Designing a small binder for an iron-only hydrogenase system regulator

This site asks one binder to satisfy two kinds of surface: a helix rich in polar and acidic side chains, and a neighbouring strand with exposed backbone groups and an arginine. Covering such groups displaces water, so a binder must offer them something in return. The target is a bacterial iron-only hydrogenase system regulator, possibly a single domain of it, and the binder is a 93-residue miniprotein.

Target sequence: MDLRIAIVGIIVEDIKVSDKVNEVLHEYSQYIEGRMGLPKVDENVNVISIVMKAPQDEISAMTGKIGMIENVNCKAVYSRA

Starting binder: MKFLMDEASLTPEKKEAFERFREAFLEAAKEKGIEEPLRDNLTLKLRGNTVHVYLPRKVDPKVAGKAFTIIEEKVAKMKGAGVDRYLVKVIDQ

In silico complex, binder last:
Amino acid sequence: MDLRIAIVGIIVEDIKVSDKVNEVLHEYSQYIEGRMGLPKVDENVNVISIVMKAPQDEISAMTGKIGMIENVNCKAVYSRA
Amino acid sequence: MKFLMDEASLTPEKKEAFERFREAFLEAAKEKGIEEPLRDNLTLKLRGNTVHVYLPRKVDPKVAGKAFTIIEEKVAKMKGAGVDRYLVKVIDQ
Repeated sequence: MDLRIAIVGIIVEDIKVSDKVNEVLHEYSQYIEGRMGLPKVDENVNVISIVMKAPQDEISAMTGKIGMIENVNCKAVYSRA
Repeated sequence: MKFLMDEASLTPEKKEAFERFREAFLEAAKEKGIEEPLRDNLTLKLRGNTVHVYLPRKVDPKVAGKAFTIIEEKVAKMKGAGVDRYLVKVIDQ
């Protein structure tokens, strides 16, 4: 089992979906080393920054779930192996 | 729920804003039906420009999701007082 470090950026552009995004993040909280939120950086935009340490499959699963939510952009930057 | 302040880092405006944040958060939590699950589990502390959030890992994800959404909404209303972000530490207690 190989743990990866990733920075995950999340931009939420519809306040109606915030509950779903935050629900997913808490489901993966065992892997989240740090989380910072800057709400309302624009009128309808919340920014969330995550540092994760987890198996690759778990990082991909979380980012995939969040990325499927309408009006949410989610990208991961991985450490080099 | 605990609402704490690191008073050495705070202006009177930030202290007042956090008092209003506390009232607004509790009202919203009651409306959403999540006050009781959070009563003994959630700690929020204002320090500098940041609301620090301490949430046990065991909290139901749906409850936590609604709580963070409320935090996001209410922290946004503190920007005029100089508080514009939150930082989360998930705890095992």

All structures and effects here are computed, with each modelled interface assessed in place of a measurement.

At the start, the binder's third helix lies across target residues from I15 to E27 and reaches R35, P39 and K40, while its fourth strand pairs with target R35 and G37. Residues numbered above 50 below belong to the binder, and lower numbers to the target unless marked otherwise. Each trial is compared with the working design, the best so far.

Trial 1. What does F68D do in the binder's third helix?

Prediction: It weakens binding. F68 rests against target N22 and R35, whereas aspartate touches only R35 and forms no salt bridge with it. The binder shifts, and L55 and R57 lose contacts with target H26. A short, charged side chain probably covers this patch poorly. F68 stays.

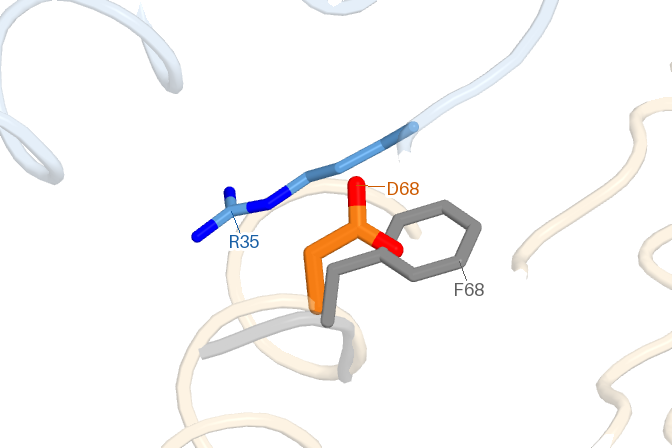
F68D beside target R35, with the old binder laid onto the new pose; old side chains are gray, new ones orange and target residues blue. Dashes in these pictures mark polar contacts in a single prediction; the discussion ignores those that don't recur across predictions.

Trial 2. What about F68Y at the same position?

Prediction: This variant is less likely to bind. Tyrosine keeps the contact with target R35 but loses N22, and R57 and P61 give up contacts with H26. The added hydroxyl may be awkward to accommodate without a hydrogen-bond partner. F68 again stays.

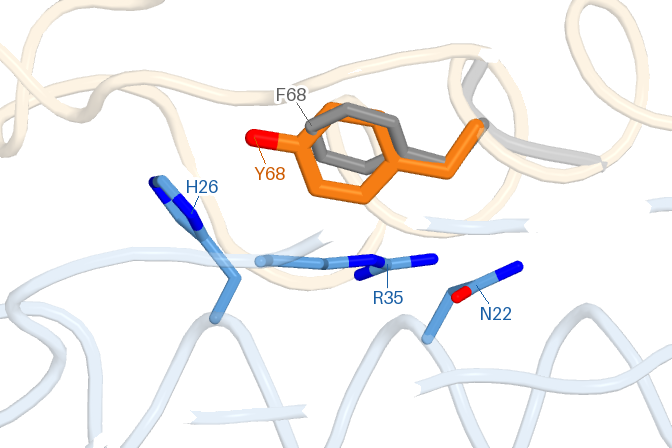
F68Y with target N22, H26 and R35.

Trial 3. How do K62Y and T69N, both in the third helix, fare together?

Prediction: The pair comes out behind and is dropped. Position 62 leaves target E23 for H26. T69 touches S18 and hydrogen-bonds to D19 and N22, while asparagine bonds to N22 and R35 in a shifted pose. Either substitution could be responsible.

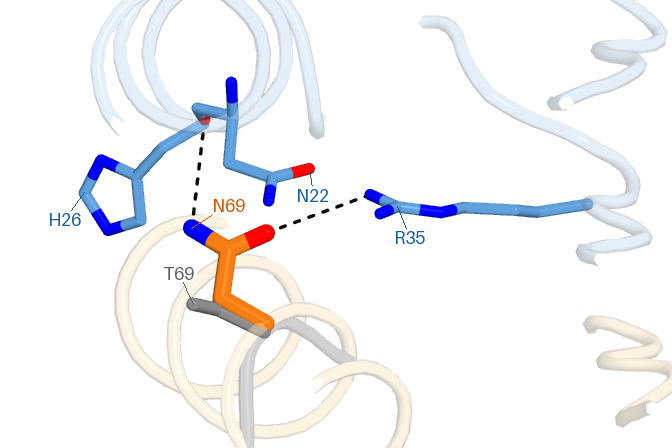
T69N with target N22, H26 and R35, the old binder laid onto the new pose.

Trial 4. What happens with P61T, at the start of that helix?

Prediction: Binding is essentially unchanged. Proline lies against target H26 and E27, and threonine retains only H26. The E27 contact appears dispensable, and the working design keeps P61.

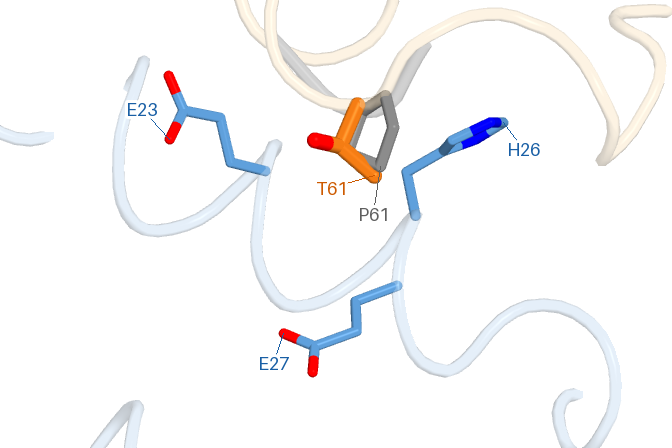
P61T with target E23, H26 and E27.

Trial 5. What is the effect of D60E in the preceding loop?

Prediction: It strengthens binding and enters the working design. Both acidic side chains only graze target H26. Elsewhere, Y86 settles against R35, but that also happens in trials 2 and 4 without benefit, so the contacts do not explain the gain.

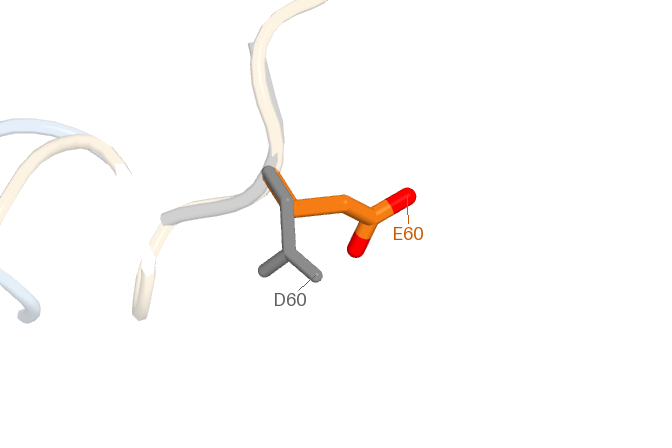
D60E, with no target residue close enough to be drawn.

Trial 6. How does the third helix respond to E72S?

Prediction: The variant comes out about level. Glutamate hydrogen-bonds to target N22 and touches P39, while the shorter serine hardly reaches P39 or N46. Y86 loses its hold on R35, but T69 gains a hydrogen bond to S18 and A76 meets P39, which may compensate. E72 remains.

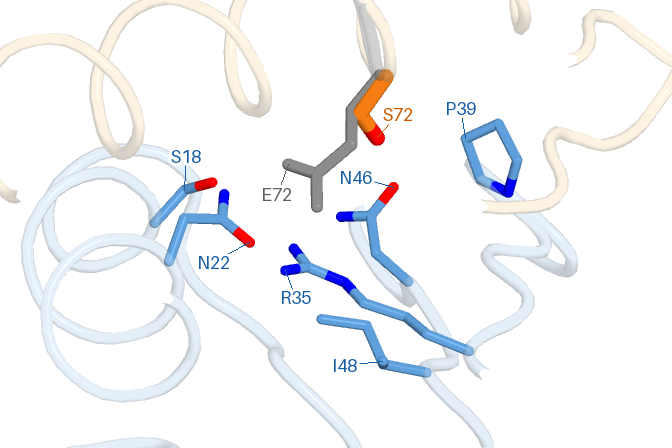
E72S with target S18, N22, R35, P39, N46 and I48.

Trial 7. What does T69N do on its own?

Prediction: Binding weakens sharply. Threonine touches target S18 and hydrogen-bonds to N22 and to both the backbone and side chain of D19. Asparagine merely rests against D19. Being polar is apparently insufficient, since the bonds depend on where threonine's short, branched side chain holds its hydroxyl. T69 stays.

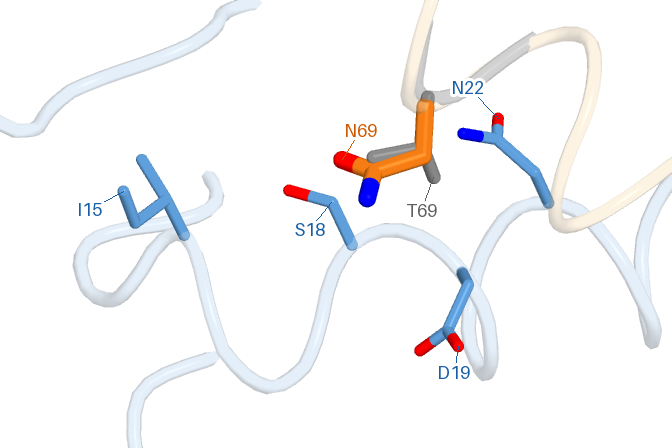
T69N with target I15, S18, D19 and N22.

Trial 8. What follows from G65R with A76L, both in the third helix?

Prediction: The pair is far less likely to bind and is discarded. G65 originally skims target D19, N22 and E23, and A76 touches K40. The variant has no reliable placement on the target, so its contacts cannot be read. Arginine may crowd the target helix despite the attractive acidic residues nearby, but this trial cannot separate the substitutions.

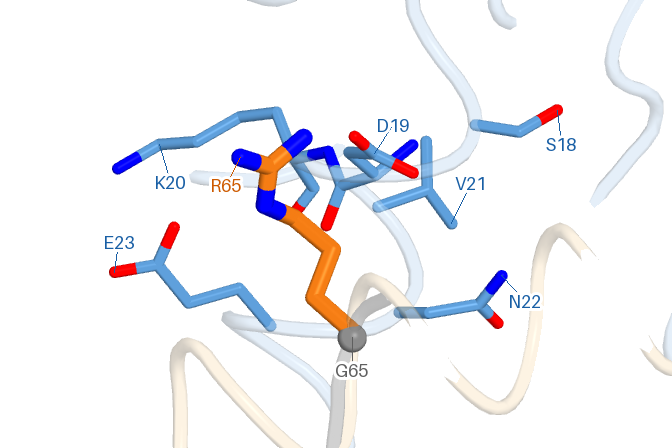
G65R with target S18, D19, K20, V21, N22 and E23, the variant laid onto the earlier design's pose.

Trial 9. How do Y54K and L87A, in the third and fourth strands, affect the design?

Prediction: Together they come out ahead, and both join the working design. Position 54 has no consistent target contact as either residue. L87 lies against target M36, whereas alanine only brushes R35 and M36. The contacts offer no explanation for the improvement, and neither substitution can be credited alone.

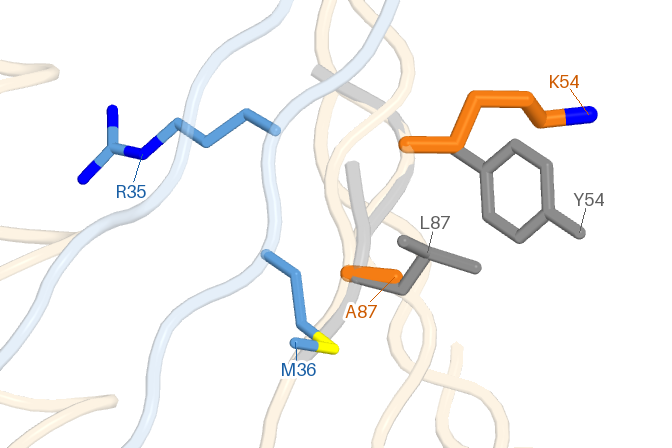
L87A and Y54K with target R35 and M36.

Trial 10. What does K62I do near the start of the third helix?

Prediction: It greatly weakens binding. Lysine lies against target E23, which isoleucine scarcely reaches, and new contacts from R57 to S29 and T69 to D19 do not compensate. A long, positive side chain plausibly suits this acidic neighbour, even without a modelled salt bridge. K62 stays.

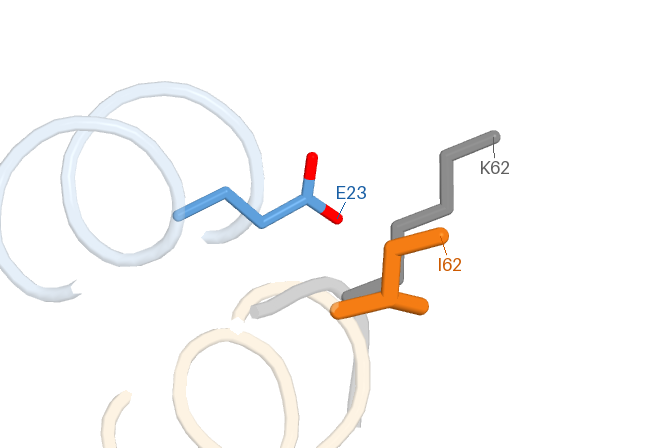
K62I with target E23.

Trial 11. What about A76E with K79A, toward the other end of the helix?

Prediction: There is little difference, and neither is kept. A76 touches target P39 and K40; glutamate loses P39 but forms a salt bridge with K40. Meanwhile, alanine at 79 gives up lysine's hydrogen bond to the K40 backbone. The gain and losses may cancel.

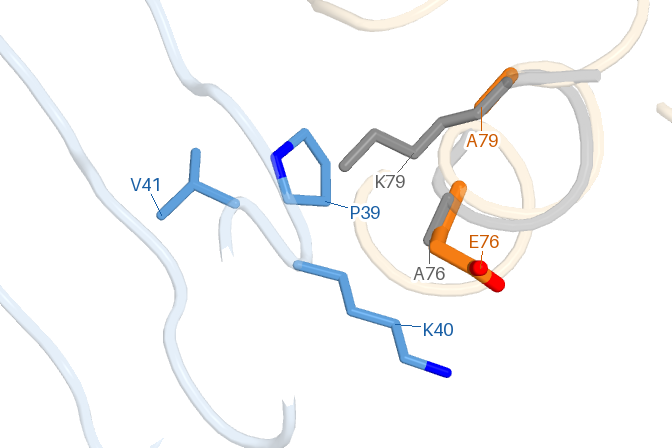
A76E and K79A with target P39, K40 and V41.

Trial 12. How does A76L fare alone?

Prediction: It falls far behind. Leucine touches target P39 and K40 just as alanine does, but V75 loses P39, while V90 gains a backbone hydrogen bond to E33. These changes only partly explain so large a loss. Since glutamate is tolerated alongside K79A, branched, nonpolar bulk may be the difficulty more than size alone. A76 remains.

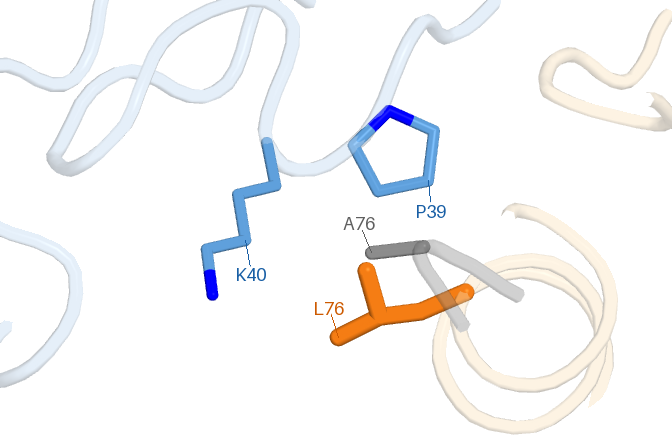
A76L with target P39 and K40.

Trial 13. What comes of T69L in the third helix with D84E in a loop?

Prediction: This variant is much less likely to bind and is set aside. Leucine touches target D19 but makes none of threonine's hydrogen bonds, and K62 loses E23. Position 84 stays marginal, near L38 and P39. Trial 7 makes T69L the likelier cause, though D84E is not tested separately.

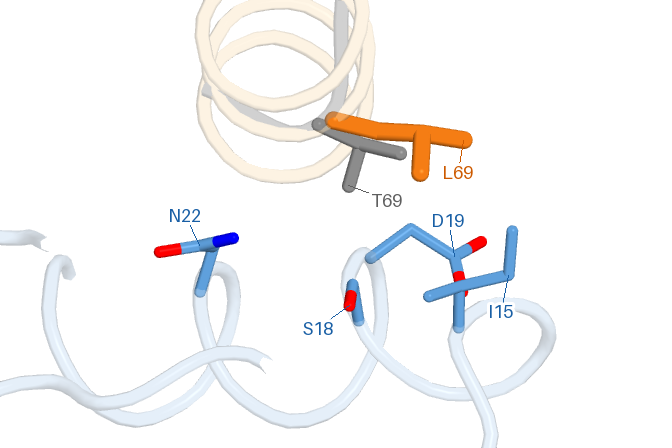
T69L with target I15, S18, D19 and N22.

Trial 14. What does Y86F do in the fourth strand?

Prediction: Binding stays about the same. Removing the hydroxyl costs a hydrogen bond to target R35, but the ring still covers G37 and P39, and the backbone still pairs with G37. Those retained interactions seem to matter more. Y86 stays.

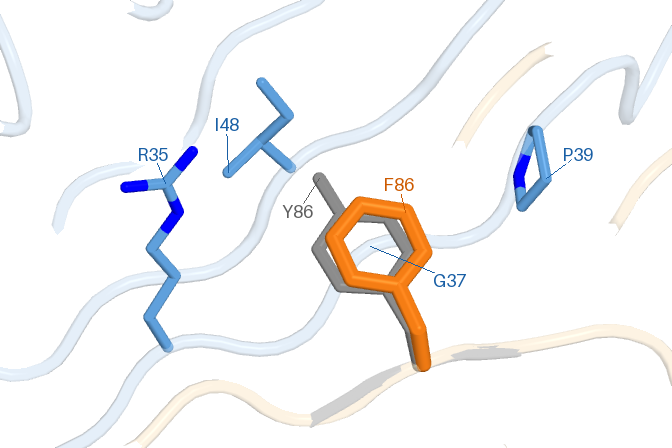
Y86F with target R35, G37, P39 and I48.

Trial 15. What is the effect of F68L in the third helix?

Prediction: The variant is more likely to bind, and L68 is carried forward. Like phenylalanine, leucine touches both target N22 and R35. Binder K32, in the first helix, also gains a salt bridge to target D19. A smaller nonpolar side chain may fit more comfortably while preserving the N22 contact that aspartate and tyrosine lose.

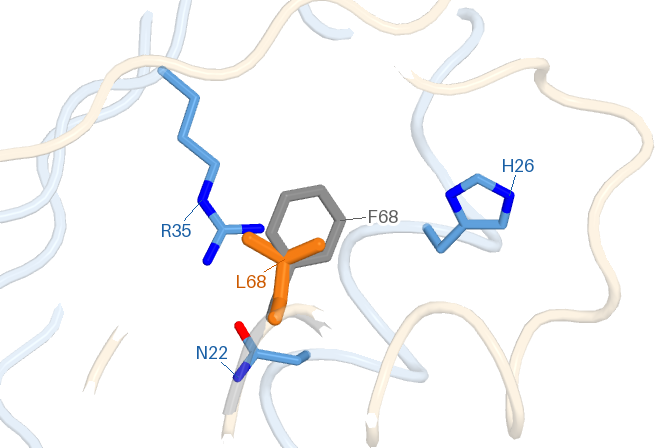
F68L with target N22, H26 and R35.

Trial 16. How does the loop substitution D84N fare?

Prediction: It leaves binding much as it is. Aspartate and asparagine both make only glancing contact with target G37, L38 and P39, and R85 loses its contact with L38. Charge at 84 seems to count for little. D84 remains.

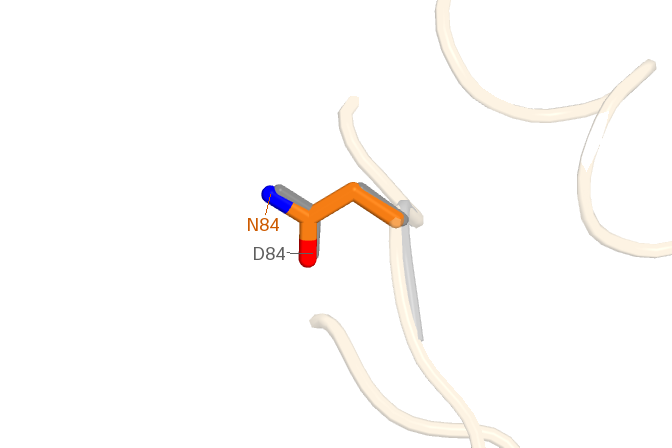
D84N, with no target residue close enough to be drawn.

Trial 17. What happens with P56K in the third strand and L68I in the third helix?

Prediction: The pair roughly ties with the working design and is not adopted. Position 56 only grazes target H26 either way. Isoleucine keeps N22 but loses R35, and the salt bridges from binder K32 to target D19 and from E72 to R35 disappear. Unless P56K masks a loss, those bridges seem optional.

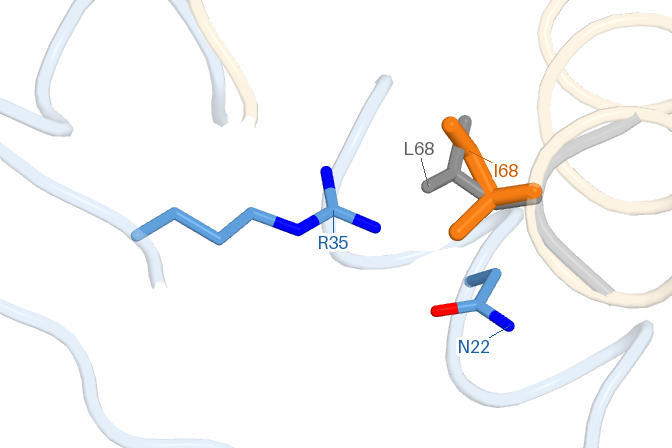
L68I with target N22 and R35.

The best design is the one from trial 15. It carries Y54K, D60E, F68L and L87A and is predicted to bind far better than the starting binder.

Final binder: MKFLMDEASLTPEKKEAFERFREAFLEAAKEKGIEEPLRDNLTLKLRGNTVHVKLPRKVEPKVAGKALTIIEEKVAKMKGAGVDRYAVKVIDQ

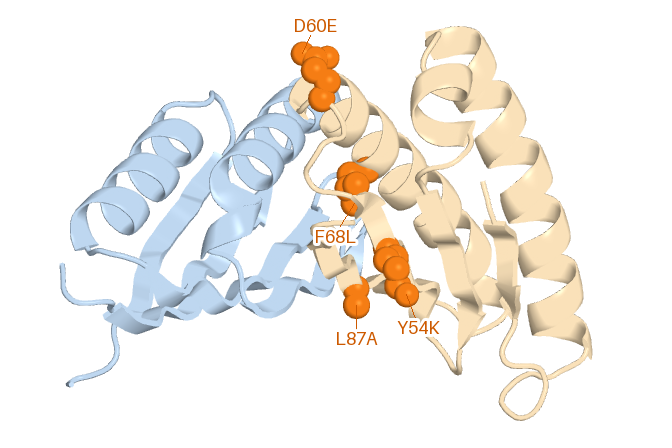
The final complex, with the target pale blue, the binder pale orange and side chains that differ from the start shown as orange spheres.

For this target, the predictions favor an interface carried by the binder's third helix. They favor threonine at 69, placing a hydroxyl among target S18, D19 and N22; lysine at 62 beside E23; a medium-sized nonpolar residue such as leucine at 68 against N22 and R35; and alanine at 76 beside P39 and K40. Glycine at 65 is the cautious choice, although it is never varied alone.

The final model also has backbone hydrogen bonds from R57 and V59 to target H26, and strand pairing from Y86 and V88 to G37 and R35, with either tyrosine or phenylalanine serving at 86. D60E and the Y54K and L87A pair are favored for reasons the contacts leave unclear, while positions 61, 72 and 84 show some tolerance. The predictions argue against aspartate or tyrosine at 68, isoleucine at 62, leucine at 76, and replacements at 69 that give up threonine's hydrogen bonds.